# Designing a minibinder against an acyl carrier protein

The target is an acyl carrier protein from Rhodospirillales, a member of the family that holds growing acyl chains during fatty acid synthesis. The binding site is a mostly helical surface with hydrophobic side chains set among acidic ones.

Target sequence: MVQKTKAAETPELSQEDIQKIKKIIIERVWVDENEIIPEASLKDDLDFDSLDFIELIMVLEKDFRIHIDNEEMEDIQTVADLYEAVSIRLAQK

Starting binder, 84 residues: SRSEEAARRAEETADELESLYVAAMRDPSPEVVEELIETAGEYAVLFDELAAVSTGEPEEIEILRFAAKLLVRVSEALEELAAQ

Backbone model:
Amino acid sequence: MVQKTKAAETPELSQEDIQKIKKIIIERVWVDENEIIPEASLKDDLDFDSLDFIELIMVLEKDFRIHIDNEEMEDIQTVADLYEAVSIRLAQK
Amino acid sequence: SRSEEAARRAEETADELESLYVAAMRDPSPEVVEELIETAGEYAVLFDELAAVSTGEPEEIEILRFAAKLLVRVSEALEELAAQ
Repeated sequence: MVQKTKAAETPELSQEDIQKIKKIIIERVWVDENEIIPEASLKDDLDFDSLDFIELIMVLEKDFRIHIDNEEMEDIQTVADLYEAVSIRLAQK
Repeated sequence: SRSEEAARRAEETADELESLYVAAMRDPSPEVVEELIETAGEYAVLFDELAAVSTGEPEEIEILRFAAKLLVRVSEALEELAAQ
């Protein structure tokens, strides 16, 4: 017998997707991958300015084929917030 | 002071220019592109004004660095949009 039911409403990002996001972050700012931990503040810990953040969101939207509206962008402060926003939008595609 | 006022004006225009930059990159139109160009021109003037009156305070230097960065990115975006 084969069970194929998957019960997940908002799955966590795959390791592949997490690595893709980390690569995009490293391309925008001068940080080591080990600094990109869920609790890290994009602005305060990873030194994003507003333009870095805007461009990060636009690249993520293109690469993942999702949309993150302005209200959602205001709620993204940490790496964990970023992962959650992407995960939610991927689940809704 | 004169430098503080110039810095405030530059930061306000930066916010507007960033909004236009996002709009143009997400869904360009001739109207958005024209407004992007016009606002970038205004921002370049404010950059020059702040640079002329700056007293070298770290906050003013950071505003000037950001302005230079944003103006470059807007210029690059306009070149890409024109090539399409």

Binder helix 1 lies against target L51, I54 and M58 and reaches E61, while helix 3 meets target D49, L51, D52 and E55. Every structure and binding outcome here comes from prediction rather than experiment. Each round mutates the reference, the best design so far, and is compared with it.

## Round 1: F66->Y

Binder F66, in helix 3, rests against target D49 and L51. With tyrosine here, the design is predicted to bind far better and becomes the reference. Y66 keeps those contacts and adds a hydrogen bond to the backbone of L51. Elsewhere, binder Y21 picks up target I54, and binder E18 loses its hydrogen bond to target S50. The gain probably comes from the hydroxyl, which anchors the ring without sacrificing its packing.

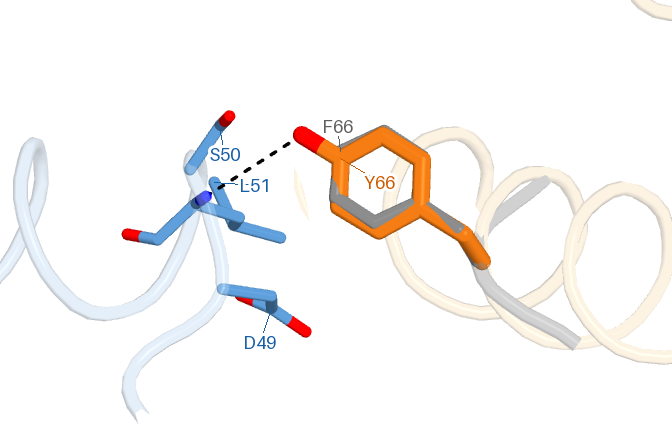
F66->Y beside target D49, S50 and L51, with the old side chain gray, the new one orange and target residues blue. Only one of the repeated predictions is pictured each time, with dashes for its possible hydrogen bonds; the text goes by what most predictions agree on, which may be fewer bonds.

## Round 2: L70->R

Binder L70, one turn along helix 3, contacts target L51. The arginine variant scores far below the reference and is dropped. It cannot be placed reliably on the target, so its contacts are unknown. A charged group is plausibly a poor partner for L51, however acidic the surrounding surface.

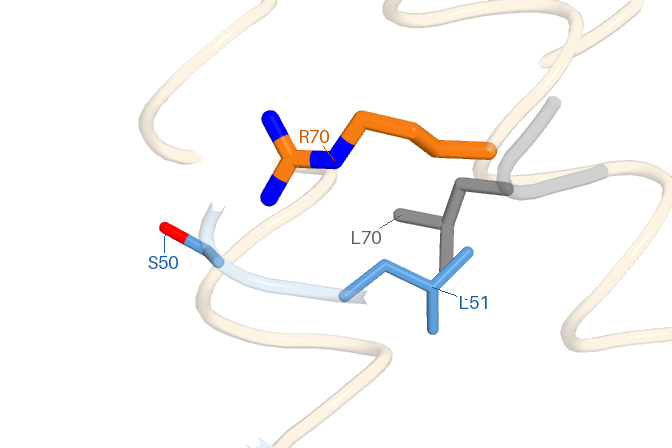
L70->R, overlaid on the reference pose, with target S50 and L51.

## Round 3: R65->N

In the reference, binder R65 in helix 3 forms a salt bridge with target D49. Asparagine is predicted to bind far worse, and R65 stays. No dependable binding arrangement emerges. Being short and neutral, asparagine presumably cannot replace the charge pairing.

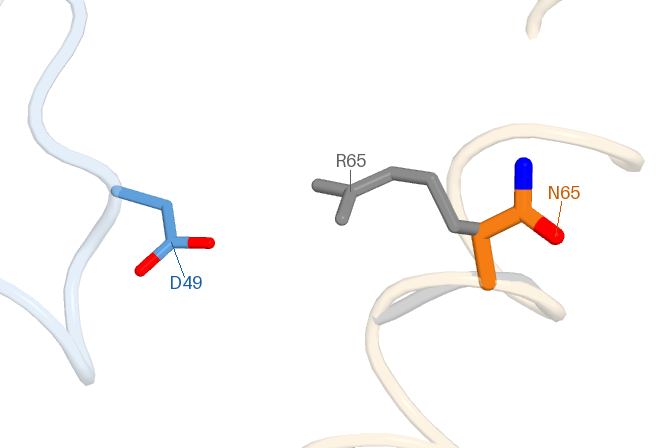
R65->N, overlaid on the reference pose, with target D49.

## Round 4: Y21->W

Binder Y21, in helix 1, touches target L51, I54 and M58 and hydrogen-bonds to E55. Tryptophan scores far below the reference, so tyrosine is kept. W21 touches all these residues but makes no hydrogen bond to E55. Binder E18 and V22 also lose target I54, and binder R26 loses a hydrogen bond to target N70. The larger ring seems to unseat helix 1 as well as giving up the hydroxyl's interaction.

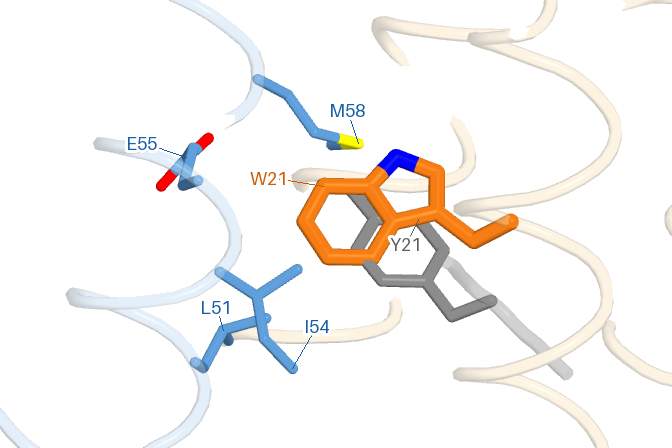
Y21->W among target L51, I54, E55 and M58.

## Round 5: Y66->R

Binder Y66 lies against target D49 and L51 and bonds to the L51 backbone. With arginine in its place, the design is predicted to bind far worse and is set aside. R66 hydrogen-bonds to target S50, as binder E18 does again, but the tyrosine's contacts vanish and no salt bridge to D49 appears. The new polar contacts apparently cannot make up for the ring.

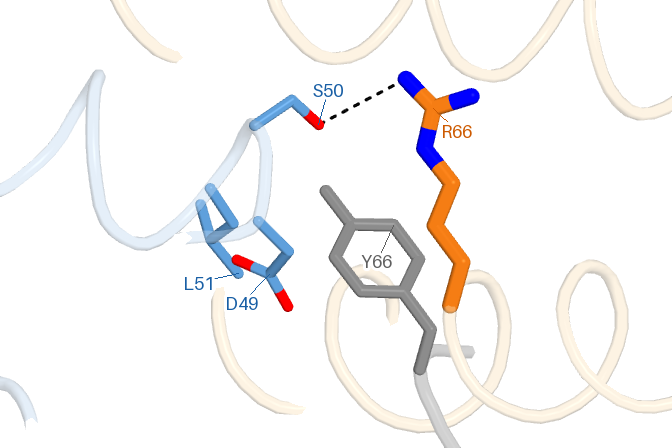
Y66->R near target D49, S50 and L51.

## Round 6: V22->L/D48->E/A51->Q

Binder V22, in helix 1, contacts target I54, while binder D48 and A51, in helix 2, have no consistent target partner. Together the mutations score above the reference, and all are carried forward. L22 reaches target M58 and M73 as well as I54, although binder Y21 loses I54 and M58. Binder E48 and Q51 still make no lasting contact. Leucine's longer reach into the hydrophobic patch is a plausible explanation, but no variant separates it from the helix 2 changes.

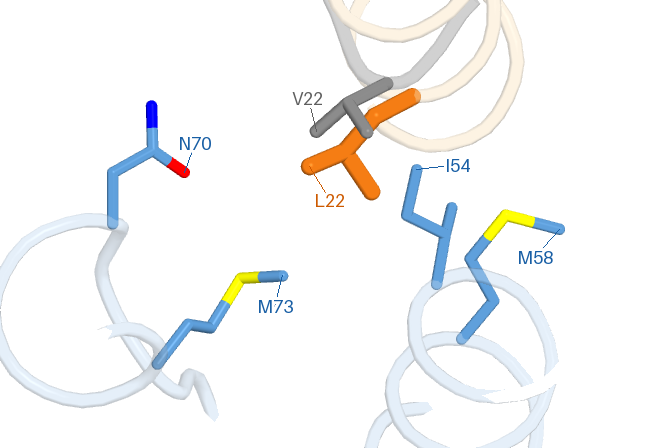
V22->L with target I54, M58, N70 and M73.

## Round 7: R73->S

Binder R73, in helix 3, touches target L51 and forms a salt bridge with E55, but also sits near the positive target R28. Serine scores about level with the reference, which keeps R73. S73 still touches L51 and hydrogen-bonds to E55, and binder Y21 regains target M58. Losing the salt bridge may be offset by relief from the repulsion with R28.

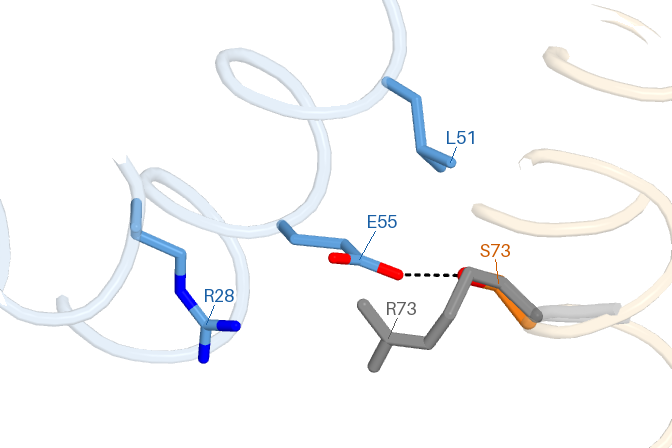
R73->S with target R28, L51 and E55.

## Round 8: E18->K

Binder E18, in helix 1, lies against target I54. The charge reversal is predicted to bind far worse and is discarded. The model finds no convincing complex, and the old contact does not explain why. One possibility is that glutamate helps stabilize the binder's own fold.

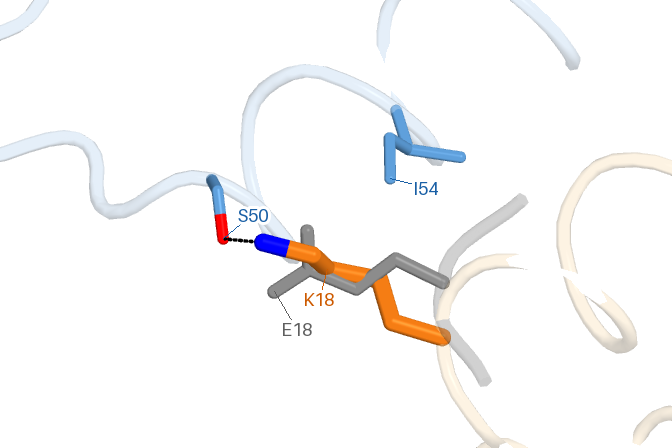
E18->K near target S50 and I54.

## Round 9: A68->E

Binder A68, in helix 3, has no persistent contact with the target. The glutamate variant scores far below the reference, with no trustworthy placement, and alanine stays. Interface contacts cannot account for this. A larger, charged side chain might disturb the packing of the binder's helices or weaken its attraction to the acidic site.

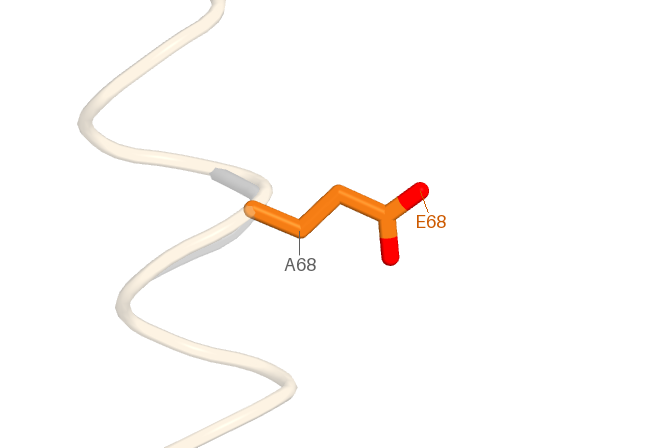
A68->E, overlaid on the reference pose, with no target residue close enough to be drawn.

## Round 10: Y66->Q

Binder Y66 supplies packing against target D49 and L51 and the hydrogen bond to the L51 backbone. Glutamine is predicted to bind far worse, leaving the reference unchanged. Q66 only grazes D49, although binder E18 recovers its bond to target S50 and binder Y21 its contact with target M58. A flexible amide can form hydrogen bonds, but it seems a poor substitute for a broad aromatic face.

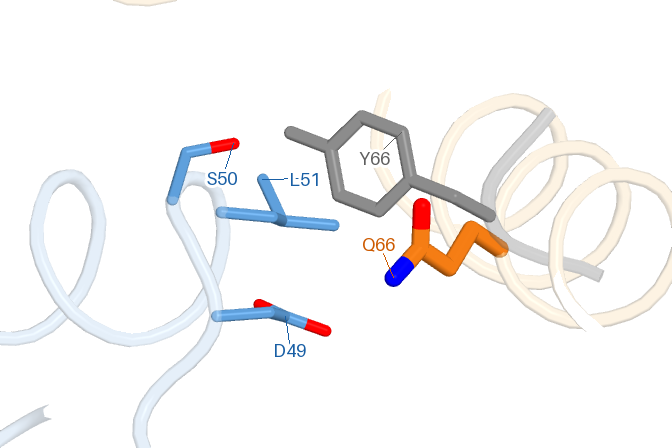
Y66->Q beside target D49, S50 and L51.

## Round 11: M25->F

Binder M25, in helix 1, sits against target M58. The phenylalanine variant scores above the reference and takes its place. F25 has the same partner, and binder Y21 regains its own contact with M58. Aromatic rings associate favorably with methionine sulfur, and a stiffer side chain may also cover this patch more snugly.

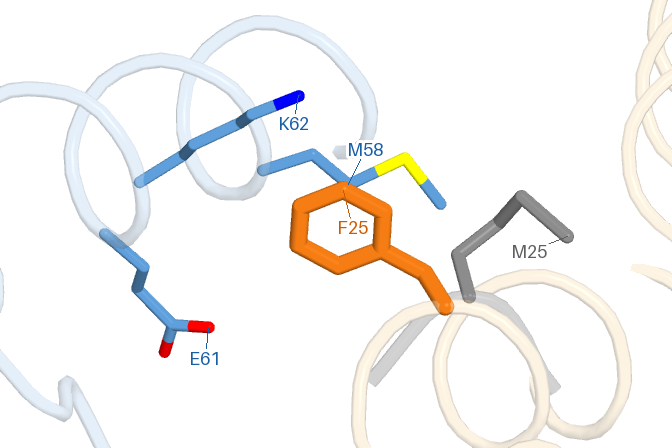
M25->F with target M58, E61 and K62.

## Round 12: L22->I/F25->H/K69->L

Binder L22 contacts target I54, M58 and M73, and binder F25 contacts M58. In helix 3, binder K69 forms salt bridges with target D49 and D52 and touches L51. The combination is predicted to bind far worse, and none of it is kept. Its position on the target is uncertain. Isoleucine changes the shape at 22, histidine makes 25 more polar, and leucine removes the charge at 69. Any of these could contribute, and this round cannot tell them apart.

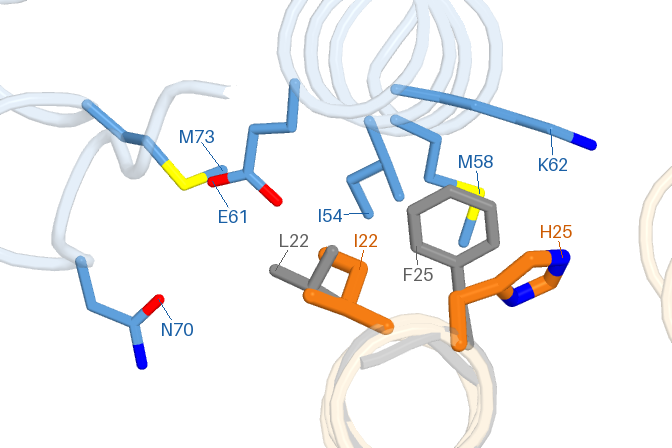
L22->I and F25->H, overlaid on the reference pose, with target I54, M58, E61, K62, N70 and M73.

## Round 13: F25->W

Binder F25 rests against target M58. Tryptophan is predicted to bind about equally well, so F25 remains. W25 keeps M58 and extends to target K62. There appears to be room for a larger ring, but the added contact brings no clear benefit.

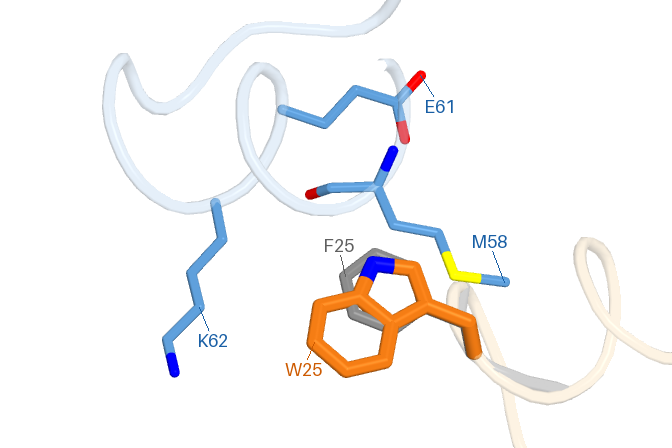
F25->W with target M58, E61 and K62.

## Round 14: R26->Y

Binder R26, in helix 1, forms a salt bridge with target E61, touches H67, and hydrogen-bonds to N70 and the backbone of I68. Tyrosine scores below the reference and is not adopted. Y26 lies against E61 and H67 and hydrogen-bonds to E61, but the salt bridge and the bonds to I68 and N70 disappear. Binder L22 also loses target I54. Arginine probably suits this spot because its charged tip can engage several polar partners at once.

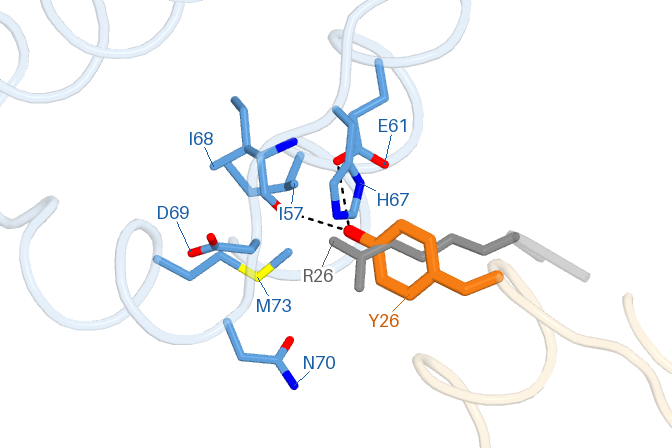
R26->Y with target I57, E61, H67, I68, D69, N70 and M73.

## Round 15: K69->Y

Binder K69 pairs with target D49 and D52 while touching L51. With tyrosine here, the design is predicted to bind far worse, and lysine is retained. No well-defined complex is found. A bulky neutral ring likely cannot replace a positive charge beside these aspartates. The leucine in round 12 also removed that charge, though alongside other changes.

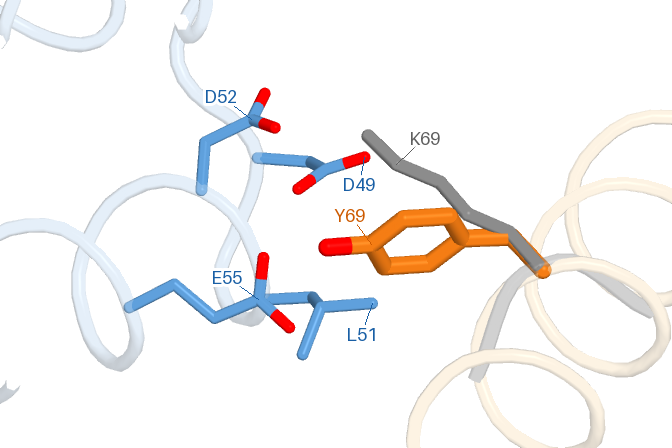
K69->Y, overlaid on the reference pose, with target D49, L51, D52 and E55.

## Round 16: Y66->N

Binder Y66 still contacts target D49 and L51, including the L51 backbone. Asparagine scores far below the reference and is rejected. The variant has no reliable docked position. As with arginine and glutamine, the missing ring is the likely cause, and asparagine also has less reach.

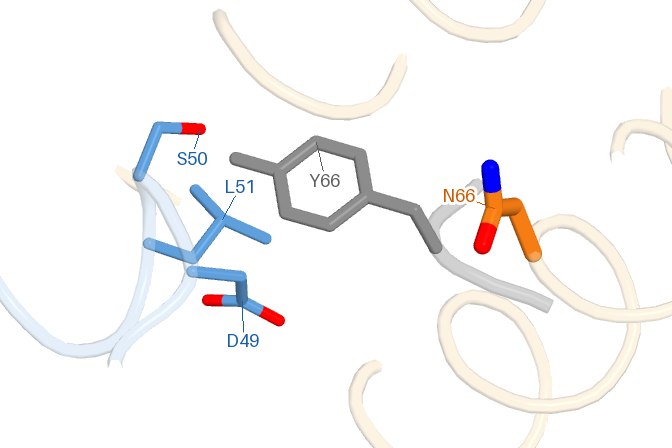
Y66->N near target D49, S50 and L51.

## What this target wants from a binder

The best design is the one from round 11, carrying V22->L/M25->F/D48->E/A51->Q/F66->Y. It is predicted to bind far better than the start, and its interface is modelled with confidence.

Final binder: SRSEEAARRAEETADELESLYLAAFRDPSPEVVEELIETAGEYAVLFEELQAVSTGEPEEIEILRYAAKLLVRVSEALEELAAQ

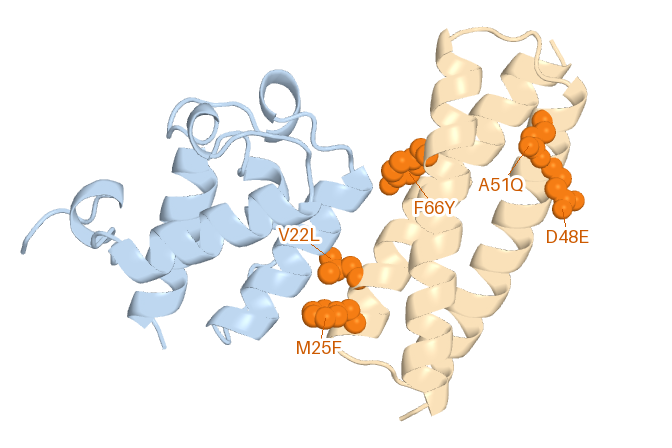
The whole final complex, with the target pale blue, the binder pale orange and the side chains that differ from the start as orange spheres.

The predictions favor hydrophobic cover over target L51, I54, M58 and M73, bordered by positive charges that meet specific acidic residues. On binder helix 1, they favor tyrosine at 21, which combines packing with a hydrogen bond to target E55, and phenylalanine or tryptophan at 25 against target M58. Leucine at 22 spans the hydrophobic patch, though its benefit was never isolated. Arginine at 26 ties into target E61 and the polar groups nearby.

On binder helix 3, they favor tyrosine at 66, with its ring against target D49 and L51 and a hydrogen bond to the L51 backbone, and leucine at 70 against L51. Arginine at 65 and lysine at 69 pair with target D49, and the lysine also with D52. Position 73 accepts arginine or serine.

The predictions argue against losing the ring at binder position 66, enlarging the ring at 21, putting arginine at 70, or removing the positive charge at 26, 65 or 69. They also favor keeping binder E18 and A68, for reasons the contacts do not reveal. Although the site is acidic, every positive charge introduced here lowers predicted binding, so placement appears to matter more than total charge.